Our target is an Arc-like DNA binding domain-containing protein: MAGKKSFVLRIDPRDYAALEKWAADEFRSVNGQLEWILNKALKEAGRKRASSDSGDSTSDVSDTDE

Our starting binder is an antibody Fv: VH: QITLKESGPTLVKPTQTLTLTCTVSGFSLTSNIVHWIRQPPGKALEWLGVIDPKGKKRYNAAFMSRLTITKDNSKNQVVLTMNNMDPVDTATYYCARQEGDSSILDYWGQGTLVTVSS VL: DIQMTQSPSSLSASVGDRVTITCKASQDVYIYLAWYQQKPGKAPKLLIYDADYRATGVPDRFSGSGYGTDFTFTISSLQPEDIATYFCQQYDRLPYTFGQGTKLEIK

A model of the two together, with the target as the first chain:
Amino acid sequence: MAGKKSFVLRIDPRDYAALEKWAADEFRSVNGQLEWILNKALKEAGRKRASSDSGDSTSDVSDTDE
Amino acid sequence: QITLKESGPTLVKPTQTLTLTCTVSGFSLTSNIVHWIRQPPGKALEWLGVIDPKGKKRYNAAFMSRLTITKDNSKNQVVLTMNNMDPVDTATYYCARQEGDSSILDYWGQGTLVTVSS
Amino acid sequence: DIQMTQSPSSLSASVGDRVTITCKASQDVYIYLAWYQQKPGKAPKLLIYDADYRATGVPDRFSGSGYGTDFTFTISSLQPEDIATYFCQQYDRLPYTFGQGTKLEIK
């Protein structure tokens, strides 16, 4: 995955276990699931910036079951 | 080098069961997700199903009543079984690897054409 | 299921031309869209992922853009070896779904 920034995330083990189960249910790695969640949260907050598109507002941000 | 190769019969008769084997190399089925996809001649690709490292599966609802995906980690094989084949199931069948940090299908097998006819 | 609609279905262009293909999803797929090249008798080859990232080894003339439901794939300067069918795929959710493809011809 070229161009990704890495950092250490420290979270409650119970939250990690829930995330791990959610990722497996979606057929994603834990990293992939976190990115998917982050993308949606940033979009809902109006903070999402794609490499060329920073102001998008979208019609649908909802659905996840977090 | 990462490769996937589909093998199995190229001609089946209507109502027969198709069994295809995807043999993988350059990665482990204990840590990688593999998908099956098909492409009818001249038509869009259709996703069939997926199997994860622990053997968990998900199938496209349109095929789930007659589709089974299994694997043998030690033989590097993922097996597709589709019951009750019909001429509309004529297609090129592919297996593909899901990239480890994403959901993209980064490596595909060459595909095998399966013709269903009397 | 998310329907993926591509436009145009076929396209003829000259070497050196800028080529643009569009893909529309029936529901929001955020950035989770890929573009593939498929030559006759061959498996699809991934060109673009996450809407706008080039896969390893893909020439700079290939690019993608878009977010949500409307996506664009561009070849900035068409080369003879770019004759192929191009199609999009969403992978925001299962089942993964694919566009019908755009057949690209030279001249």

Nothing here is measured; every structure and outcome is a prediction. H: and L: mark the antibody's heavy and light chains, target residues carry no prefix, and numbering runs sequentially along each chain.

At the site, the target's loop residue Phe27 nestles among H:Ile33, H:Val50, H:Asp52, H:Lys56, H:Arg58 and L:Leu94. CDR-H3 hydrogen-bonds to that loop, while the light chain meets a helix bearing Trp36, Lys40 and Lys43. Each variant is made from, and compared with, the best design so far, the parent sequence.

We begin with H:Lys57Thr and L:Tyr30Gln. The lysine grazes Phe27, and the tyrosine lies against Lys40 and Lys43. This variant is predicted to engage the target more strongly than the parent sequence, so we keep both mutations. Threonine still only grazes Phe27, while glutamine hydrogen-bonds to Asn39. That bond may help, but we cannot credit either mutation alone.

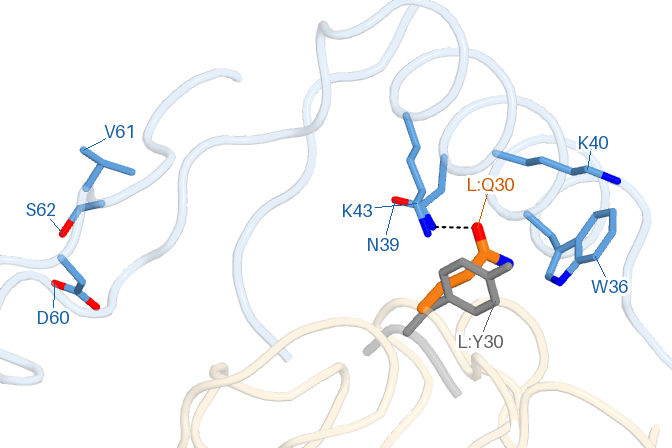
L:Tyr30Gln near Asn39, Lys40 and Lys43, with the old side chain gray, the new one orange and target residues blue. Throughout, dashed lines are the polar contacts of just the one model drawn; the discussion ignores those that don't recur across predictions.

Now take L:Tyr49Trp with L:Asp92Tyr. The tyrosine touches Met1 and bonds to the Ala2 backbone; the aspartate bonds to Trp36 and, through its backbone, Arg28. In this variant, the modelled bond with the target is weaker. The pose shifts, and although L:Tyr92 still reaches Arg28 and Trp36, L:Trp49 finds no steady partner. Either larger side chain may fit poorly.

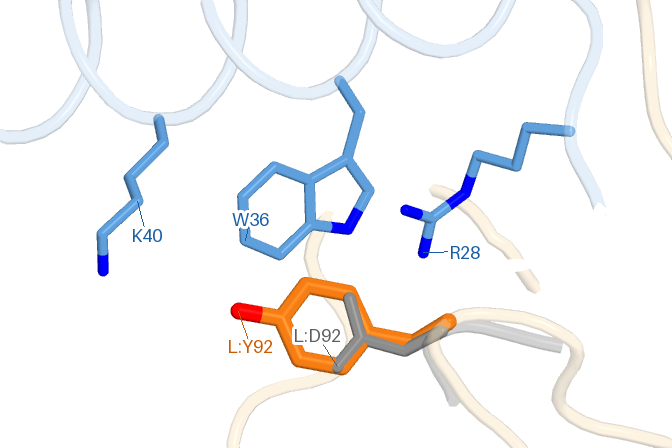
L:Asp92Tyr beside Arg28, Trp36 and Lys40.

Next come H:Lys56Asn and L:Gln30Tyr. The lysine pairs with Asp25, bonds to the Ala24 backbone and flanks Phe27; the glutamine bonds to Asn39. When both are introduced, the predicted complex is far weaker. In a shifted pose, tyrosine rests on Lys40 and asparagine merely brushes Phe27, probably lacking lysine's useful reach and charge.

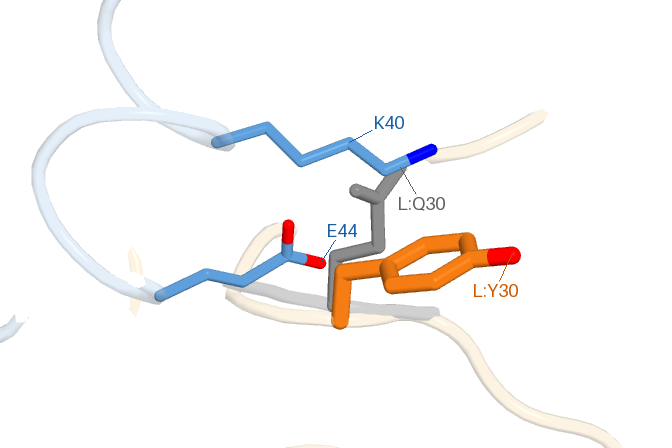
L:Gln30Tyr near Lys40 and Glu44, with the old binder laid onto the new pose.

H:Thr57Val changes a residue at the fringe of Phe27. When it is applied, contact with the target should persist about unchanged. Valine stays just as peripheral, suggesting that the hydroxyl matters little. We keep threonine.

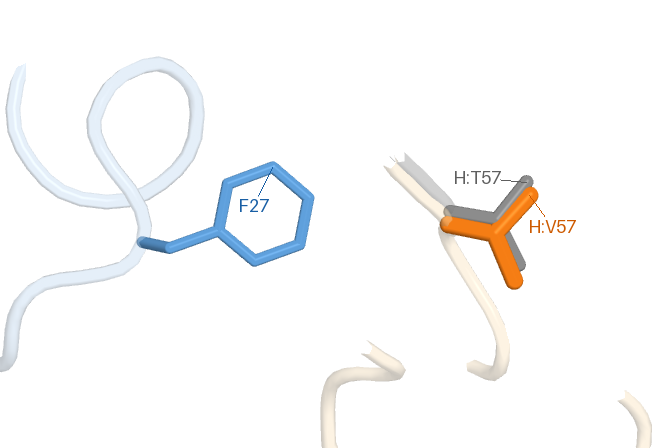
H:Thr57Val near Phe27.

Consider H:Ile33Leu with H:Glu99Lys, where the old residues touch Phe27 and Met1, respectively. This variant probably binds far less strongly. Leucine still meets Phe27, but lysine has no steady contact, the pose moves, and CDR-H3 loses contacts with Ser29 and Asn31. The charge reversal, the altered branching or both may unsettle that loop.

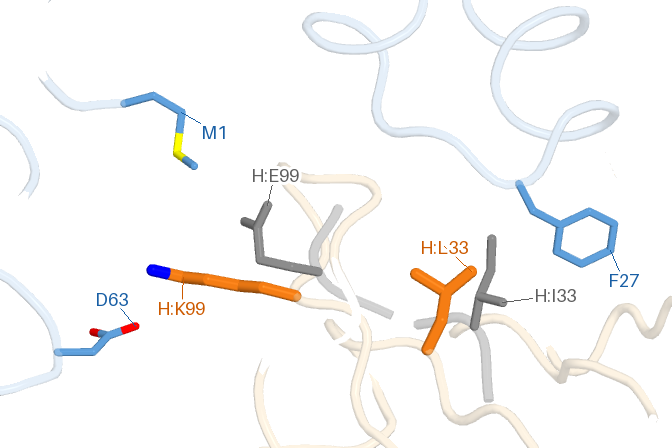
H:Ile33Leu and H:Glu99Lys with Met1 and Phe27.

H:Ser103Asp replaces a CDR-H3 serine that hardly reaches Phe27 and Arg28. This variant is expected to engage the target more strongly, and it becomes the parent sequence. The pose adjusts, and aspartate settles against Arg28 and Ser29, hydrogen-bonding to both the side chain and backbone of Ser29. The H:Asp101 backbone also gains bonds to Ser29 and Asn31. A compact hydrogen-bond acceptor seems to fasten the loops together.

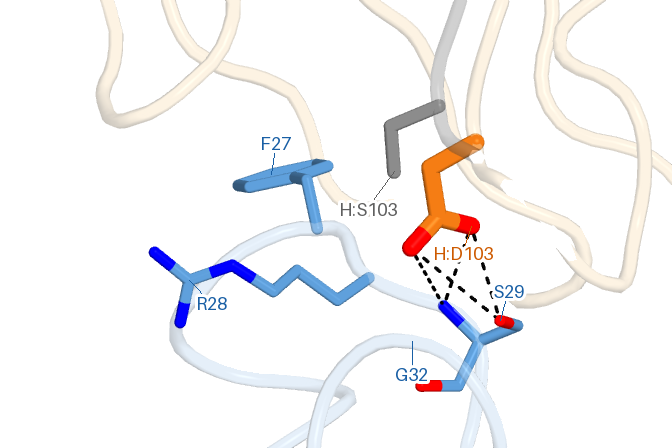
H:Ser103Asp with Phe27, Arg28 and Ser29.

L:Tyr32Leu removes a ring that leans on Trp36 and bonds to the backbones of Glu35 and Trp36. This variant probably binds about as strongly, and we keep tyrosine. Leucine scarcely touches Trp36, so those hydrogen bonds may bring little net benefit, perhaps because they replace bonds to water.

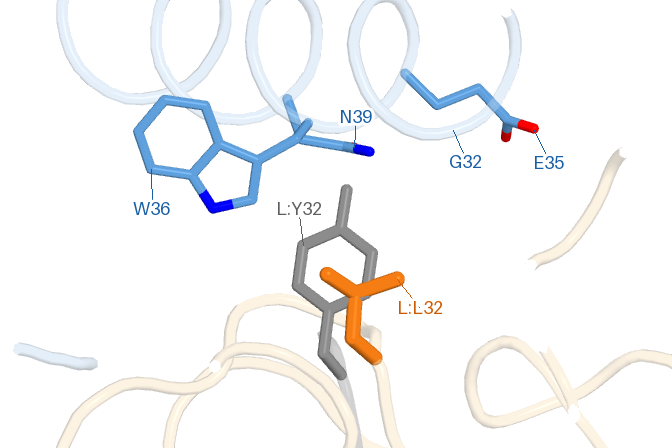
L:Tyr32Leu beside Glu35, Trp36 and Asn39.

Now pair H:Asp103Trp with L:Tyr32Ile, changing the aspartate on Ser29 and the tyrosine on Trp36. When these are introduced, the computed complex is far weaker. Isoleucine touches Trp36, and tryptophan spreads across Arg28, Gly32 and Trp36, but the bonds from H:103 and H:101 to Ser29 vanish, as does the one to Asn31. Added bulk apparently cannot replace that polar network.

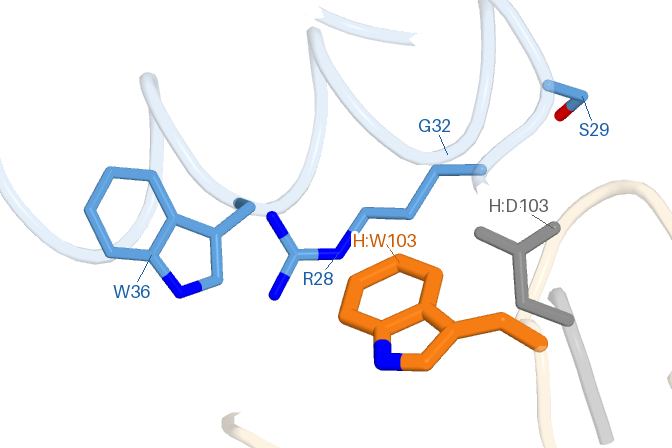
H:Asp103Trp with Arg28, Ser29, Gly32 and Trp36.

We turn to H:Lys56Asn with L:Asp92Ser. Here the lysine contacts Ala24 and Phe27, and the aspartate bonds to Arg28 and Trp36. When both are applied, contact with the target should weaken. Asparagine loses Ala24 and only skims Phe27; serine retains the backbone bond to Arg28 but loses Trp36. Both side chains may be too short.

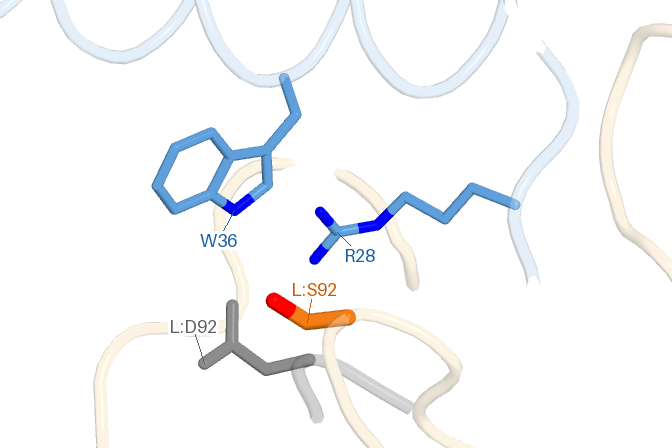
L:Asp92Ser beside Arg28 and Trp36.

H:Gln98Val and H:Asp103Tyr replace residues that bond to the Phe27 backbone and to Ser29, respectively. This variant probably binds far less strongly. Valine, whose side chain cannot hydrogen-bond, loses touch with the target. In a shifted pose, tyrosine lies along Gly32, Glu35 and Trp36 and bonds to Asn39. These helix contacts seem poor compensation for releasing the loop.

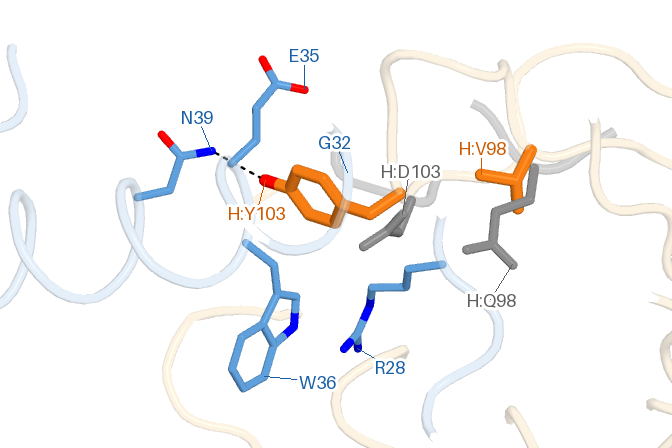
H:Asp103Tyr and H:Gln98Val with Arg28, Glu35, Trp36 and Asn39, the old binder laid onto the new pose.

Take H:Ser102His with H:Asp103Ser. The old serine hydrogen-bonds to Lys4, and the aspartate to Ser29. This variant is predicted to engage the target less strongly. Histidine touches Lys4 without that bond, H:Ser103 lets go of Ser29, and the H:Asp101 backbone bonds disappear. Undoing the earlier gain at H:103 could explain this, leaving histidine's effect uncertain.

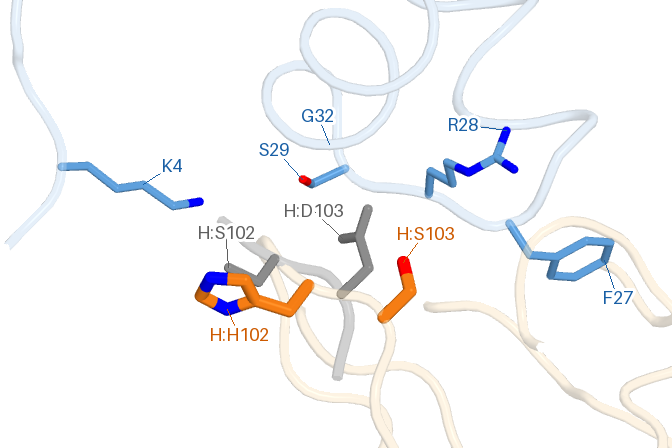
H:Asp103Ser and H:Ser102His with Lys4, Arg28 and Ser29.

In CDR-L1, L:Ile31Tyr and L:Tyr32Asp alter an isoleucine on Arg49 and the tyrosine at Glu35 and Trp36. In this variant, the predicted bond with the target is weaker. The new tyrosine just brushes Lys48, and L:Asp92 loses its bond to Trp36. The new aspartate sits near Glu35, where like charges plausibly repel.

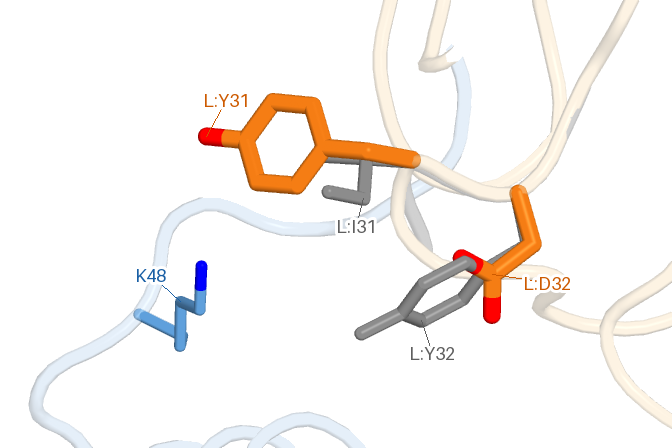
L:Tyr32Asp and L:Ile31Tyr with Lys48, the old binder laid onto the new pose.

Next, H:Ile33Gly and L:Gln30Tyr change residues resting on Phe27 and Asn39, respectively. When they are introduced, the modelled complex is far weaker. Tyrosine meets Trp36 and Lys40, but glycine offers Phe27 nothing. The pose shifts and, despite some new bonds, H:Lys56 and H:Gln98 lose theirs to the target backbone. Removing a wall of the Phe27 pocket is a likely cause.

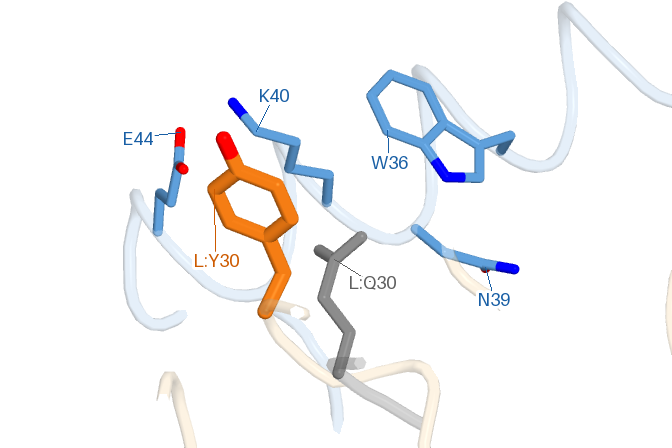
L:Gln30Tyr near Trp36, Asn39 and Lys40.

H:Val50Leu and H:Arg58Leu both change neighbours of Phe27, and the arginine also bonds to the Asp25 backbone. When they are applied, contact with the target should weaken. Both leucines touch Phe27, but the Asp25 bond goes, along with that from H:Lys56 to Ala24. The pocket seems to need a polar rim as well as a hydrophobic lining.

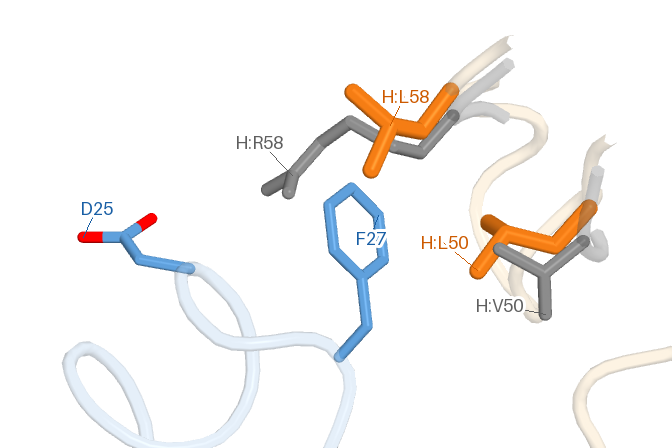
H:Arg58Leu and H:Val50Leu with Asp25 and Phe27.

H:Asp101Ser changes a residue whose backbone bonds to Ser29 and Asn31. This variant probably binds about as strongly, and aspartate stays. Serine rests against Asn31 and preserves both bonds, presumably because they come from the main chain.

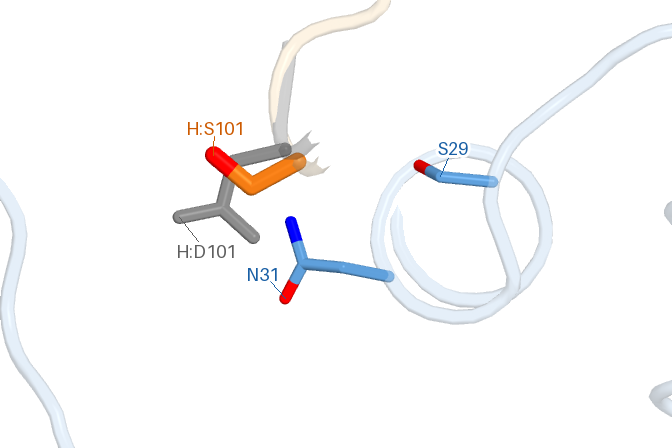
H:Asp101Ser beside Ser29 and Asn31.

H:Asp103Asn swaps the carboxylate at Arg28 and Ser29 for a similarly sized amide. This variant is expected to engage the target less strongly. Asparagine still touches Arg28 and bonds to the Ser29 backbone, but loses the Ser29 side chain. This single mutation suggests that aspartate's second acceptor oxygen matters, and perhaps its charge near Arg28.

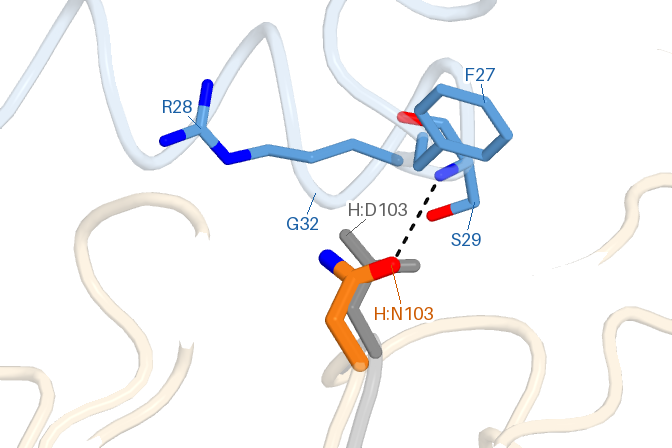
H:Asp103Asn with Phe27, Arg28 and Ser29.

Now consider L:Gln30Tyr with L:Tyr32Phe. The glutamine touches Asn39; the tyrosine leans on Trp36 and bonds to the helix backbone. In this variant, the predicted bond with the target is stronger, and we keep both mutations. L:Tyr30 covers Asn39, Lys40 and Lys43, while L:Phe32 lies against Glu35, Trp36 and Asn39. Dropping the hydroxyl may let both rings settle along the helix, though neither mutation is isolated here.

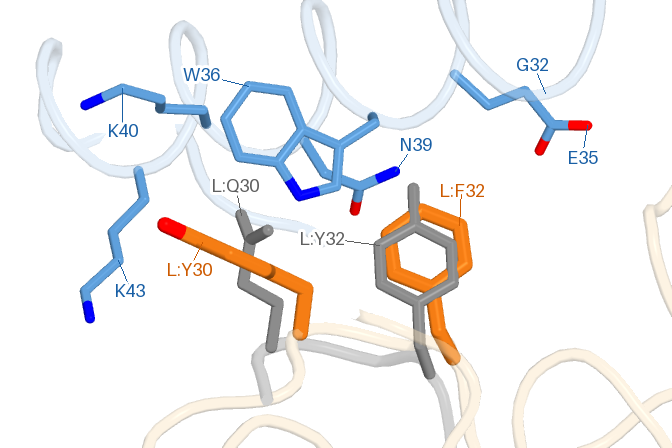
L:Tyr32Phe and L:Gln30Tyr with Glu35, Trp36, Asn39, Lys40 and Lys43.

That gives our best design: VH: QITLKESGPTLVKPTQTLTLTCTVSGFSLTSNIVHWIRQPPGKALEWLGVIDPKGKTRYNAAFMSRLTITKDNSKNQVVLTMNNMDPVDTATYYCARQEGDSDILDYWGQGTLVTVSS VL: DIQMTQSPSSLSASVGDRVTITCKASQDVYIFLAWYQQKPGKAPKLLIYDADYRATGVPDRFSGSGYGTDFTFTISSLQPEDIATYFCQQYDRLPYTFGQGTKLEIK

It carries H:Lys57Thr, H:Ser103Asp and L:Tyr32Phe, with L:30 back at its original tyrosine. It is predicted to bind far better than the start, and its interface is modelled with confidence.

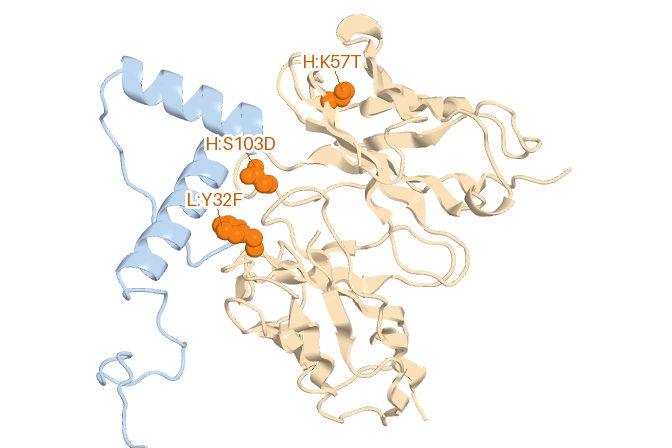
The final complex, with the target pale blue, the binder pale orange and side chains that differ from the start as orange spheres.

So what does this target want? The predictions favor a pocket around Phe27, lined by H:Ile33, H:Val50 and L:Leu94, with long hydrogen-bond donors at H:56, H:58 and H:98 reaching the target backbone. Most clearly, they favor aspartate at H:103 for Ser29, supported by the backbone of H:101. Along the helix, they favor L:Tyr30 together with L:Phe32, and L:Asp92 at Trp36. Positions H:57 and H:101 tolerate the modest swaps tried.

They argue against neutral or bulky residues at H:103, hollowing out the Phe27 pocket, shortening its polar rim, and an acid at L:32 beside Glu35. Most of those cautions come from paired mutations, so hold them more loosely than the preference for H:Asp103.